The starting design is a 75-residue minibinder that lays its first helix across a largely helical face of Protease I, with its third helix touching alongside. Every structure and binding change here is a computational prediction, not an observation.

Target sequence: MTVRVAVLAADGTEEIELTSPVAVLRVAGAEVTIISLQKGEFQAVKGDIYPSNRITAERAVADSSPADYDALLLPGGVFSPDKLRMDPVAVDFIRDLATAGKPVATICHGSQSLIEAGVLQGRRGTSWPAIRTDLANAGATWVDEAVVIDGNLLFSRSPDDLDAFNPAIVKHFGLAG

Starting binder: RRRRRRSRRERRDEEKLEFLIYAATKYAKLEYYDDLEDDDPESRLFREAYKETRGMDPEELREAFLEAYEENEAR

The predicted pose of the binder on its target:
């Protein structure tokens, strides 16, 4: 069975945190769907603040069902998770996948959406270091490691972790065999 | 009858996947950081593969990396 991966991001996503793991998931045999707040192009960034390439969302989250996906990837960037967490449809999509026990992987600031979804109480995790306190206030234990896995949730800190993140998500999403 | 042939084939497929993950990850790092300065033979080969594959879409890149993996195995 082909693993169906939802990638949910919005304007301000850190480009490499989306494009690198997506490329890896695809070579690993996943069927990847890029989802955003609207279908069509959204603006990625480099270094959090400099516009980079535009990315095409194949679907709007409002037109997406959690039942159609086996796993979820939440890239970072400062602005993208900030926008996603304000959209109740996006938050419900994330919460439904996470509470169903499906694999969820997030990197950098992407865990802000998990804070909003309310799924971090009692979890060990990591993130971009600047939001460490935010994760702690949401009930998580923040750990300074390249990859932290707690049940169905997988976390990394930044693009510097991609060497560890990418093989970990392939395994976490059941693509390694 | 779980033979060594089947186990060896499965191991080879896993090694291909590991290479593709490594290559795609390192490639994306070069694009983003532009700061790999290593001069050893492996790094030089990777920089050359990058120059030849720069700008490819992910599926073209996958095929290019898989082709390079197979060539390396043949020597």
């Amino acid at each position: 069975m082909t693993v169906r991966v939802a990638v949910l991001a919005a304007d301000g996503t850190e480009e490499i945190e989306l494009t690198s793991p997506v490329a890896v998931l695809r070579v690993a045999g996943a069927e990847v769907t890029i989802i955003s707040l609207q279908k069509g192009e959204f603006q990625a960034v480099k270094g959090d603040i400099y516009p980079s390439n535009r990315i095409t969302a194949e679907r709007a989250v409002a037109d997406s069902s959690p039942a159609d996906y086996d796993a979820l990837l939440l890239p970072g960037g400062v602005f993208s998770p900030d926008k996603l967490r304000m959209d109740p449809v996006a938050v419900d999509f994330i919460r439904d996948l996470a509470t169903a026990g499906k694999p969820v992987a997030t990197i950098c600031h992407g865990s802000q959406s998990l804070i909003e979804a309310g799924v971090l109480q009692g979890r060990r995790g990591t993130s971009w270091p600047a939001i460490r306190t935010d994760l702690a206030n949401a009930g998580a234990t923040w750990v300074d490691e390249a990859v932290v896995i707690d049940g169905n949730l997988l976390f990394s800190r930044s693009p510097d972790d991609l060497d560890a993140f990418n093989p970990a998500i392939v395994k976490h999403f059941g693509l390694a065999g | 009858r779980r033979r060594r042939r089947r186990s060896r084939r499965e191991r080879r497929d896993e090694e291909k996947l590991e290479f593709l993950i490594y290559a795609a990850t390192k490639y994306a790092k070069l694009e983003y950081y532009d700061d790999l300065e290593d001069d050893d033979p492996e790094s030089r080969l990777f920089r050359e593969a990058y120059k030849e594959t720069r700008g490819m879409d992910p599926e073209e890149l996958r095929e290019a990396f898989l082709e390079a993996y197979e060539e390396n195995e043949a020597r």

Binder L17, I21 and A24 cover a nonpolar patch that includes target V24, A28, P167 and V170. Further along, binder T25 hydrogen-bonds to target N166, binder K29 pairs with target D163, and binder Y32 reaches target E14, I16 and K46. Each step edits the binder of the incumbent, the best design so far.

## Step 1: Two leucines

Does L20→A + L36→V raise, lower or preserve predicted binding? It lowers it.

Binder L20, in the first helix, only grazes target V27, and loop residue L36 has no steady contact. The variant cannot be placed confidently, and such marginal contacts do not explain why.

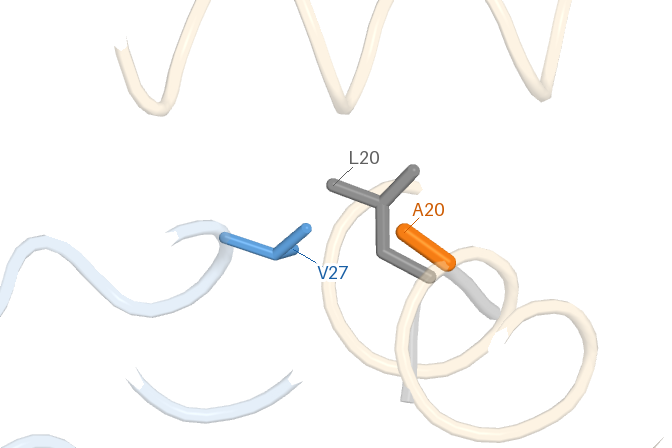
Binder L20→A beside target V27, with the old side chain gray, the new one orange and target residues blue. Here and below, any dashes link polar atoms that lie close in one sampled model; the discussion ignores those that don't recur across predictions.

## Step 2: Along the first helix

Is E14→D + L20→F + Y32→F good or bad for predicted binding? Bad.

No reliable pose emerges. Phenylalanine lacks the hydroxyl with which binder Y32 can bond to target E14, a plausible cost. But extra bulk at binder 20 or the shorter acid at binder 14, off the interface, could also matter.

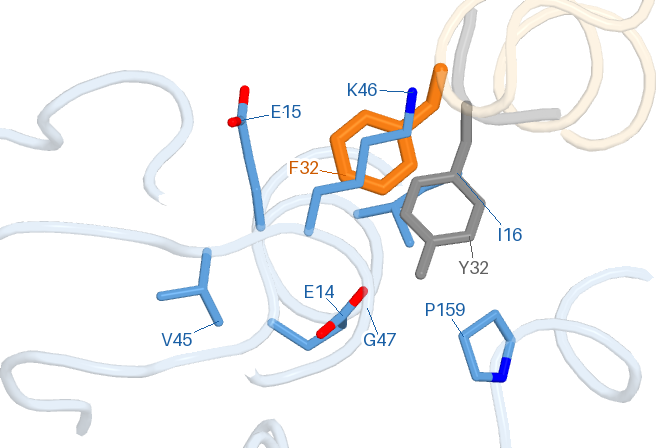
Binder Y32→F near target E14, I16 and K46.

## Step 3: Positions 21 and 28

How does I21→R + A28→L affect recognition of the target? Predicted recognition suffers.

Binder I21 nestles among target V24, N166, P167 and V170, mostly nonpolar surroundings for an arginine. Binder A28 lies against target S20, where leucine may not fit. Either could explain why the pose becomes uncertain.

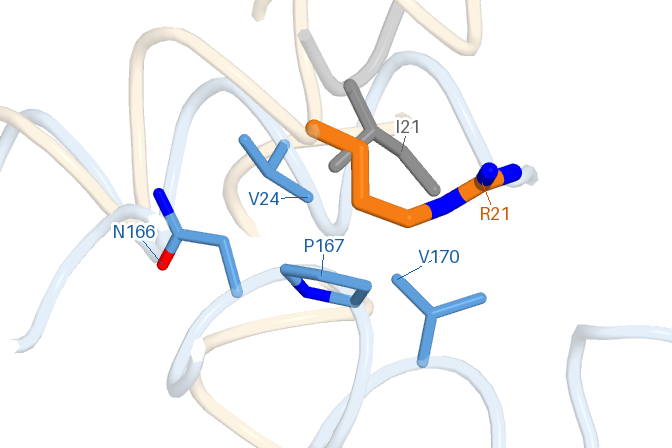
Binder I21→R, laid onto the earlier design's pose, among target V24, N166, P167 and V170.

## Step 4: Position 17

What happens to binding with L17→F? It is predicted to improve, and the edit is kept.

Phenylalanine retains leucine's contacts with target A28, V170 and A176 and also reaches L175. The broader ring probably covers this hydrophobic patch more fully.

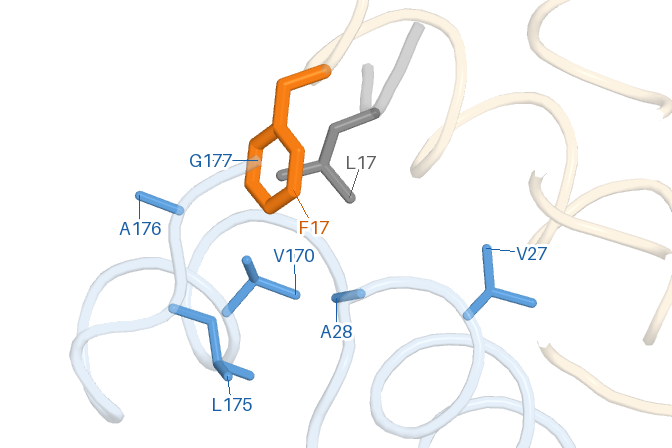
Binder L17→F among target A28, V170, L175 and A176.

## Step 5: The third helix

Does P58→A + E70→D reduce predicted affinity? No, it raises it, and both edits stay.

Binder 58 rests on target R26 before and after, while binder 70 has no stable contact. Binder I21 now also touches target A28. Replacing proline may let the helix settle differently, though neither edit is tested alone.

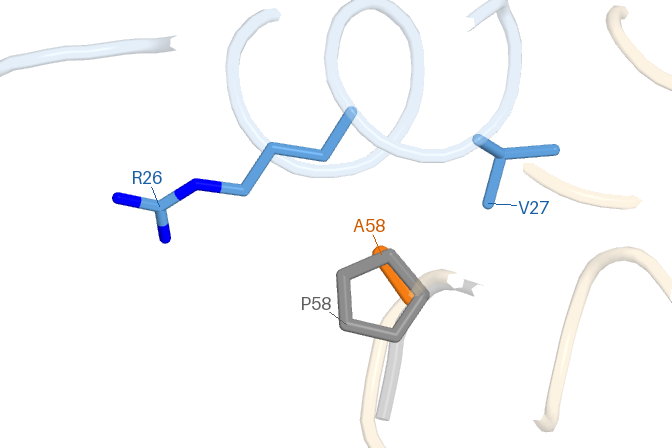
Binder P58→A beside target R26 and V27.

## Step 6: Positions 17 and 25

How should F17→V + T25→H rank against the incumbent in predicted binding? Far below it.

The model finds no convincing placement. Valine is probably too short to span the patch under binder F17. Histidine may also crowd the spot where binder T25 touches target D163 and hydrogen-bonds to N166.

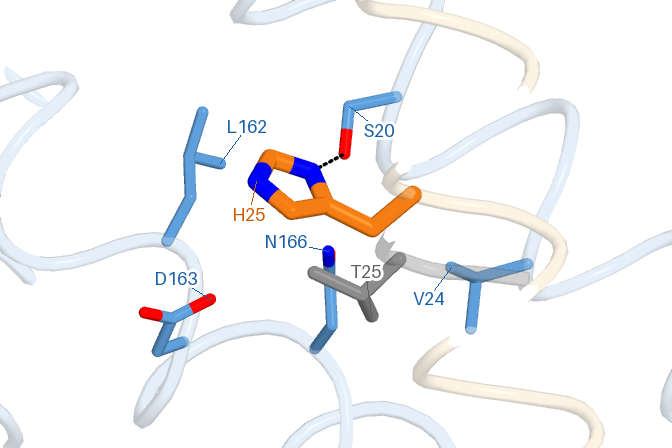
Binder T25→H near target S20, D163 and N166.

## Step 7: The second and third helices

Will E52→K + E67→R + A68→L raise, lower or preserve modelled binding? They raise it, and all are carried forward.

None of these positions touches the target steadily, before or after, so contacts offer no explanation. A more positive overall charge or altered packing within the binder might contribute.

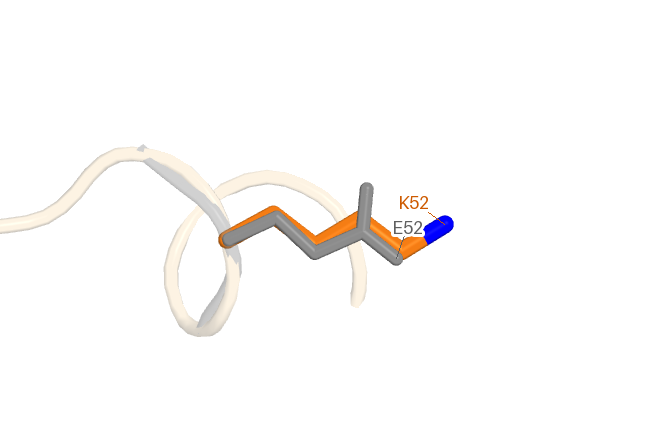
Binder E52→K, with no target residue close enough to draw.

## Step 8: Positions 20 and 33

Good or bad for binding: L20→A + Y33→S? Good, by prediction, and the pair joins the incumbent.

Binder L20 has come to rest on target V27, which alanine only brushes; binder 33 stays off the interface. Binder K26 gains a salt bridge to target D163 and binder R62 picks up target V27. Meanwhile, binder I21 loses target N166 and binder T25 leaves target D163.

The helices may be reseating slightly. L20→A also appears in step 1, with another partner and background, so a combination's result need not hold for each member.

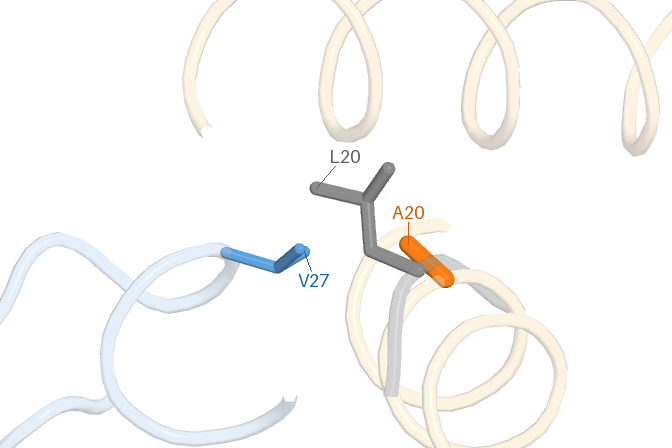
Binder L20→A next to target V27.

## Step 9: Positions 17 and 61

What do F17→L + L61→A do to recognition? Computed recognition suffers greatly.

The variant has no dependable pose. Binder F17 by now extends to target G177, whereas binder L61 only skims target V27. Losing the ring is the likelier cause, although L61 may also support the binder's fold.

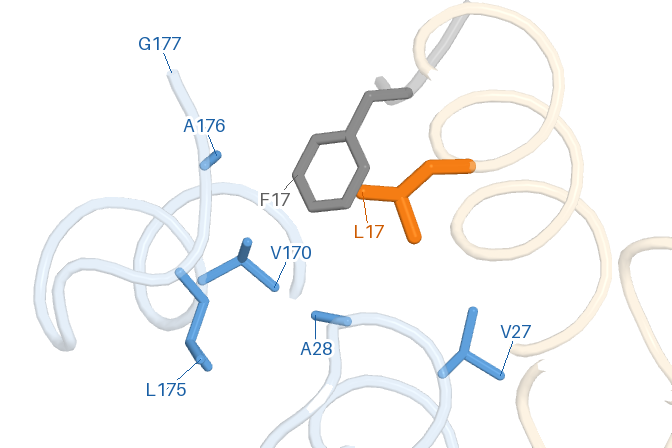
Binder F17→L near target A28, V170 and L175 to G177.

## Step 10: Positions 22 and 34

What happens if we go with Y22→K + D34→G? Predicted binding improves, and both are retained.

Binder Y22 just grazes target D163, and lysine makes no lasting contact; loop position 34 makes none either way. No new contact explains the gain, though both edits again shift the binder's charge in the positive direction.

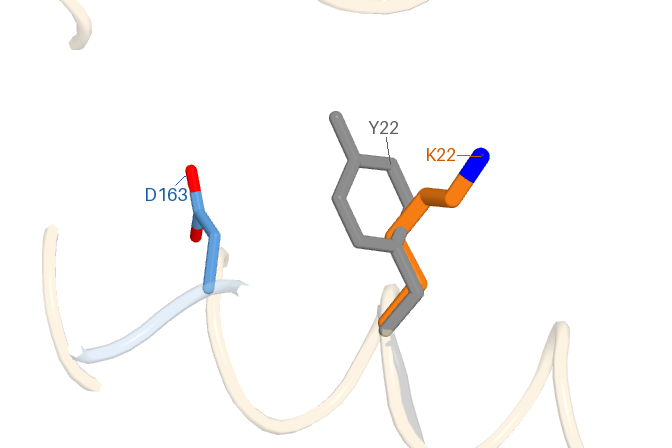
Binder Y22→K near target D163.

## Step 11: Valine and leucine

Does I21→V + A28→L reduce affinity? Yes, the predicted drop is large.

The pose is no longer trustworthy. Valine trims the side chain that fills the space among target V24, A28, P167 and V170, while leucine adds bulk against target S20. A28→L also features in step 3, which suggests crowding without proving it.

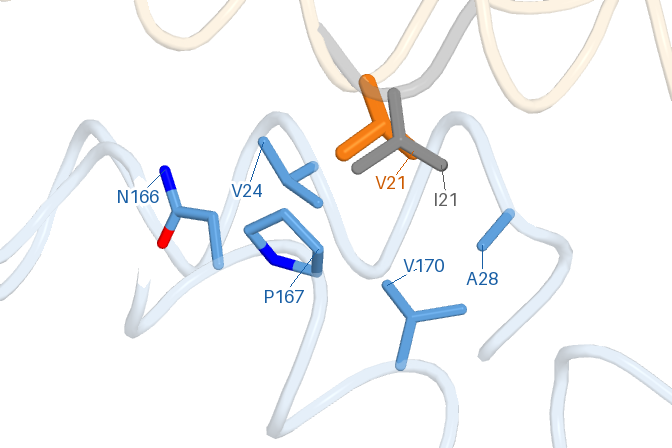
Binder I21→V among target V24, A28, P167 and V170.

## Step 12: Two asparagines

Where does T25→N + Y32→N rank against the incumbent? Below it in predicted binding.

Binder N25 keeps the hydrogen bond to target N166 and adds bonds to S20 and D163, and binder K29 pairs with D163 again. Binder N32 holds target I16 and forms a backbone hydrogen bond with K46, but gives up tyrosine's packing on E15 and K46. Binder I21 loses target P167, and binder L61 loses target V27. The added polar bonds apparently do not repay the lost packing.

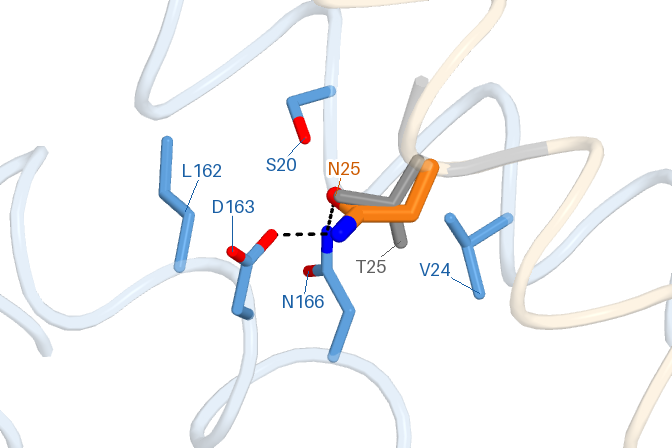
Binder T25→N near target S20, D163 and N166.

## Step 13: Positions 28, 32 and 62

Does A28→G + Y32→F + R62→N raise, lower or preserve predicted binding? It lowers it sharply.

With no credible pose, each edit is suspect. Glycine removes the methyl against target S20 and can loosen a helix. Phenylalanine drops the hydroxyl near target E15, I16 and K46. Asparagine may be too short to replace binder R62's hydrogen bond to the backbone of target V27.

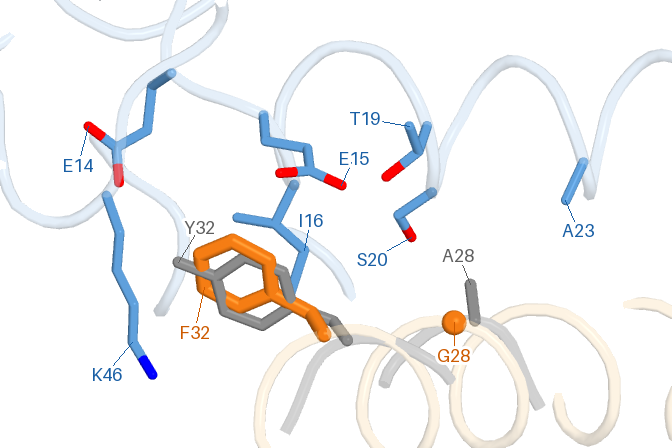
Binder Y32→F and A28→G near target E15, I16, S20 and K46.

## Step 14: Positions 17 and 56

Is F17→E + M56→F good or bad for modelled binding? Very bad.

The binder cannot be positioned with confidence. Glutamate brings a charge to the nonpolar patch around target V170 and L175, where burying it should be costly. Binder M56, in a loop with no steady contact, is the less obvious cause.

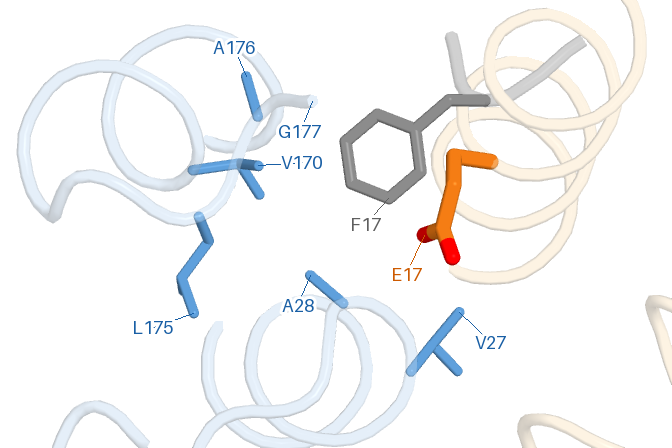
Binder F17→E near target A28, V170 and L175.

## Step 15: Position 17 alone

How does F17→L by itself affect recognition? Predicted recognition suffers severely.

Leucine keeps target A28 and A176 but loses V170, L175 and G177, and binder I21 slips off target A28. This edit alone is enough for a loss like that of step 9. Hydrophobicity seems insufficient here without the ring's breadth.

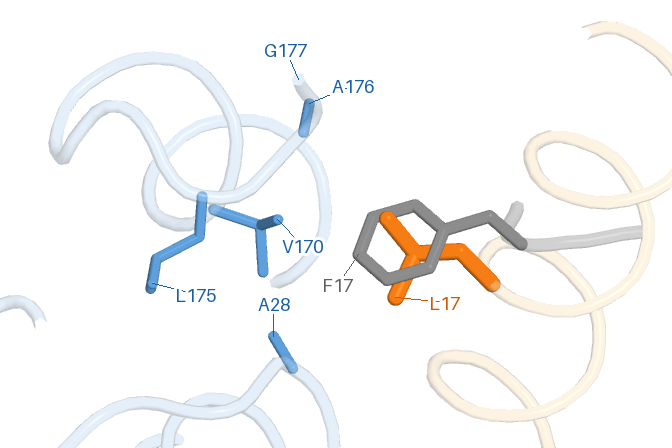
Binder F17→L among target A28, V170, L175, A176 and G177.

## Step 16: Positions 25, 32 and 61

What becomes of binding with T25→S + Y32→E + L61→I? It is predicted to get much weaker.

Binder S25 still bonds to target N166, and binder I61 still touches target V27. Binder E32 retains only target I16, and binder I21 loses target P167. Trading the ring for an acid near target E14 and E15 is a plausible cause, but is not isolated.

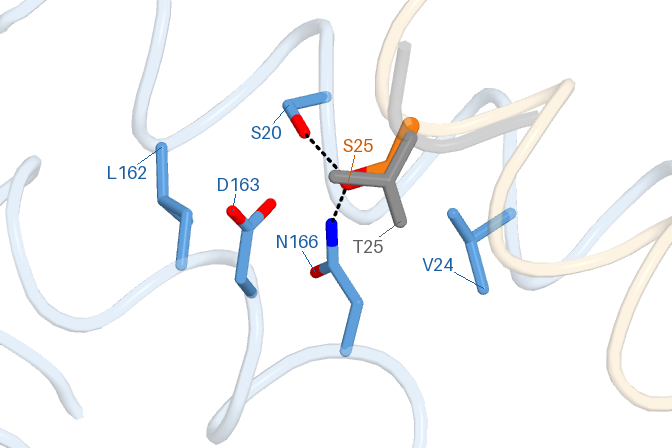
Binder T25→S near target S20, D163 and N166.

## Step 17: Positions 21 and 24

Does I21→V + A24→D reduce predicted affinity? Yes, greatly.

No well-defined pose remains. Binder A24 sits against target V24 and V27, which offer aspartate neither a charge partner nor, probably, enough room. Valine at binder 21 may also underfill its site.

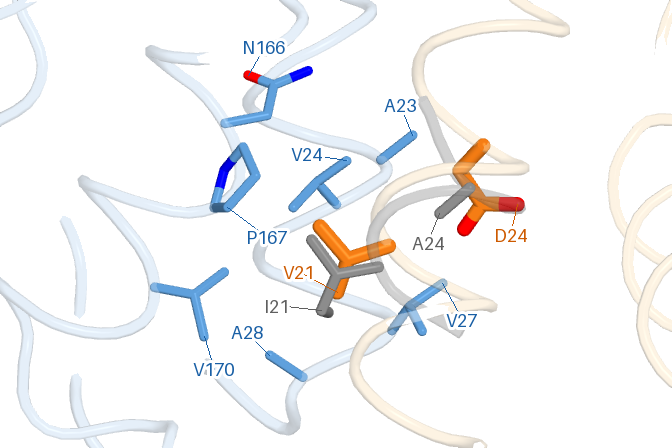
Binder I21→V and A24→D near target V24, V27, P167 and V170.

## What the target asks for

The best design is the incumbent from step 10, which has a confidently modelled interface and is predicted to bind far better than the start. It carries L17→F + L20→A + Y22→K + Y33→S + D34→G + E52→K + P58→A + E67→R + A68→L + E70→D.

Final binder: RRRRRRSRRERRDEEKFEFAIKAATKYAKLEYSGDLEDDDPESRLFREAYKKTRGMDAEELREAFLRLYDENEAR

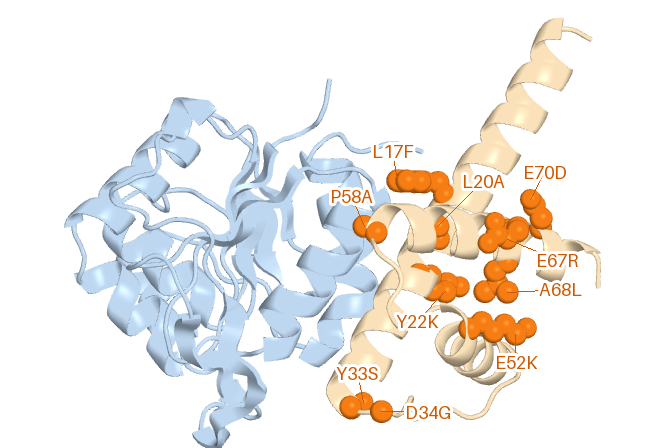
The whole final complex, with the target pale blue, the binder pale orange and side chains that differ from the start as orange spheres.

Most clearly, the predictions favor phenylalanine at binder 17, spread over target A28, V170 and L175 to G177. With support only from combined edits, they favor isoleucine at binder 21, alanines at binder 24 and 28 against target V24 and S20, and tyrosine at binder 32 against target E15, I16 and K46.

Around this core, the favored design has binder T25 hydrogen-bonded to target N166 and binder K26 paired with target D163. From the third helix, binder A58 meets target R26, while binder L61 and R62 hold target V27.

The predictions argue against shrinking binder 17 or 21, putting charge at binder 17, 21 or 24, adding bulk at binder 28, and trading close packing for extra hydrogen bonds.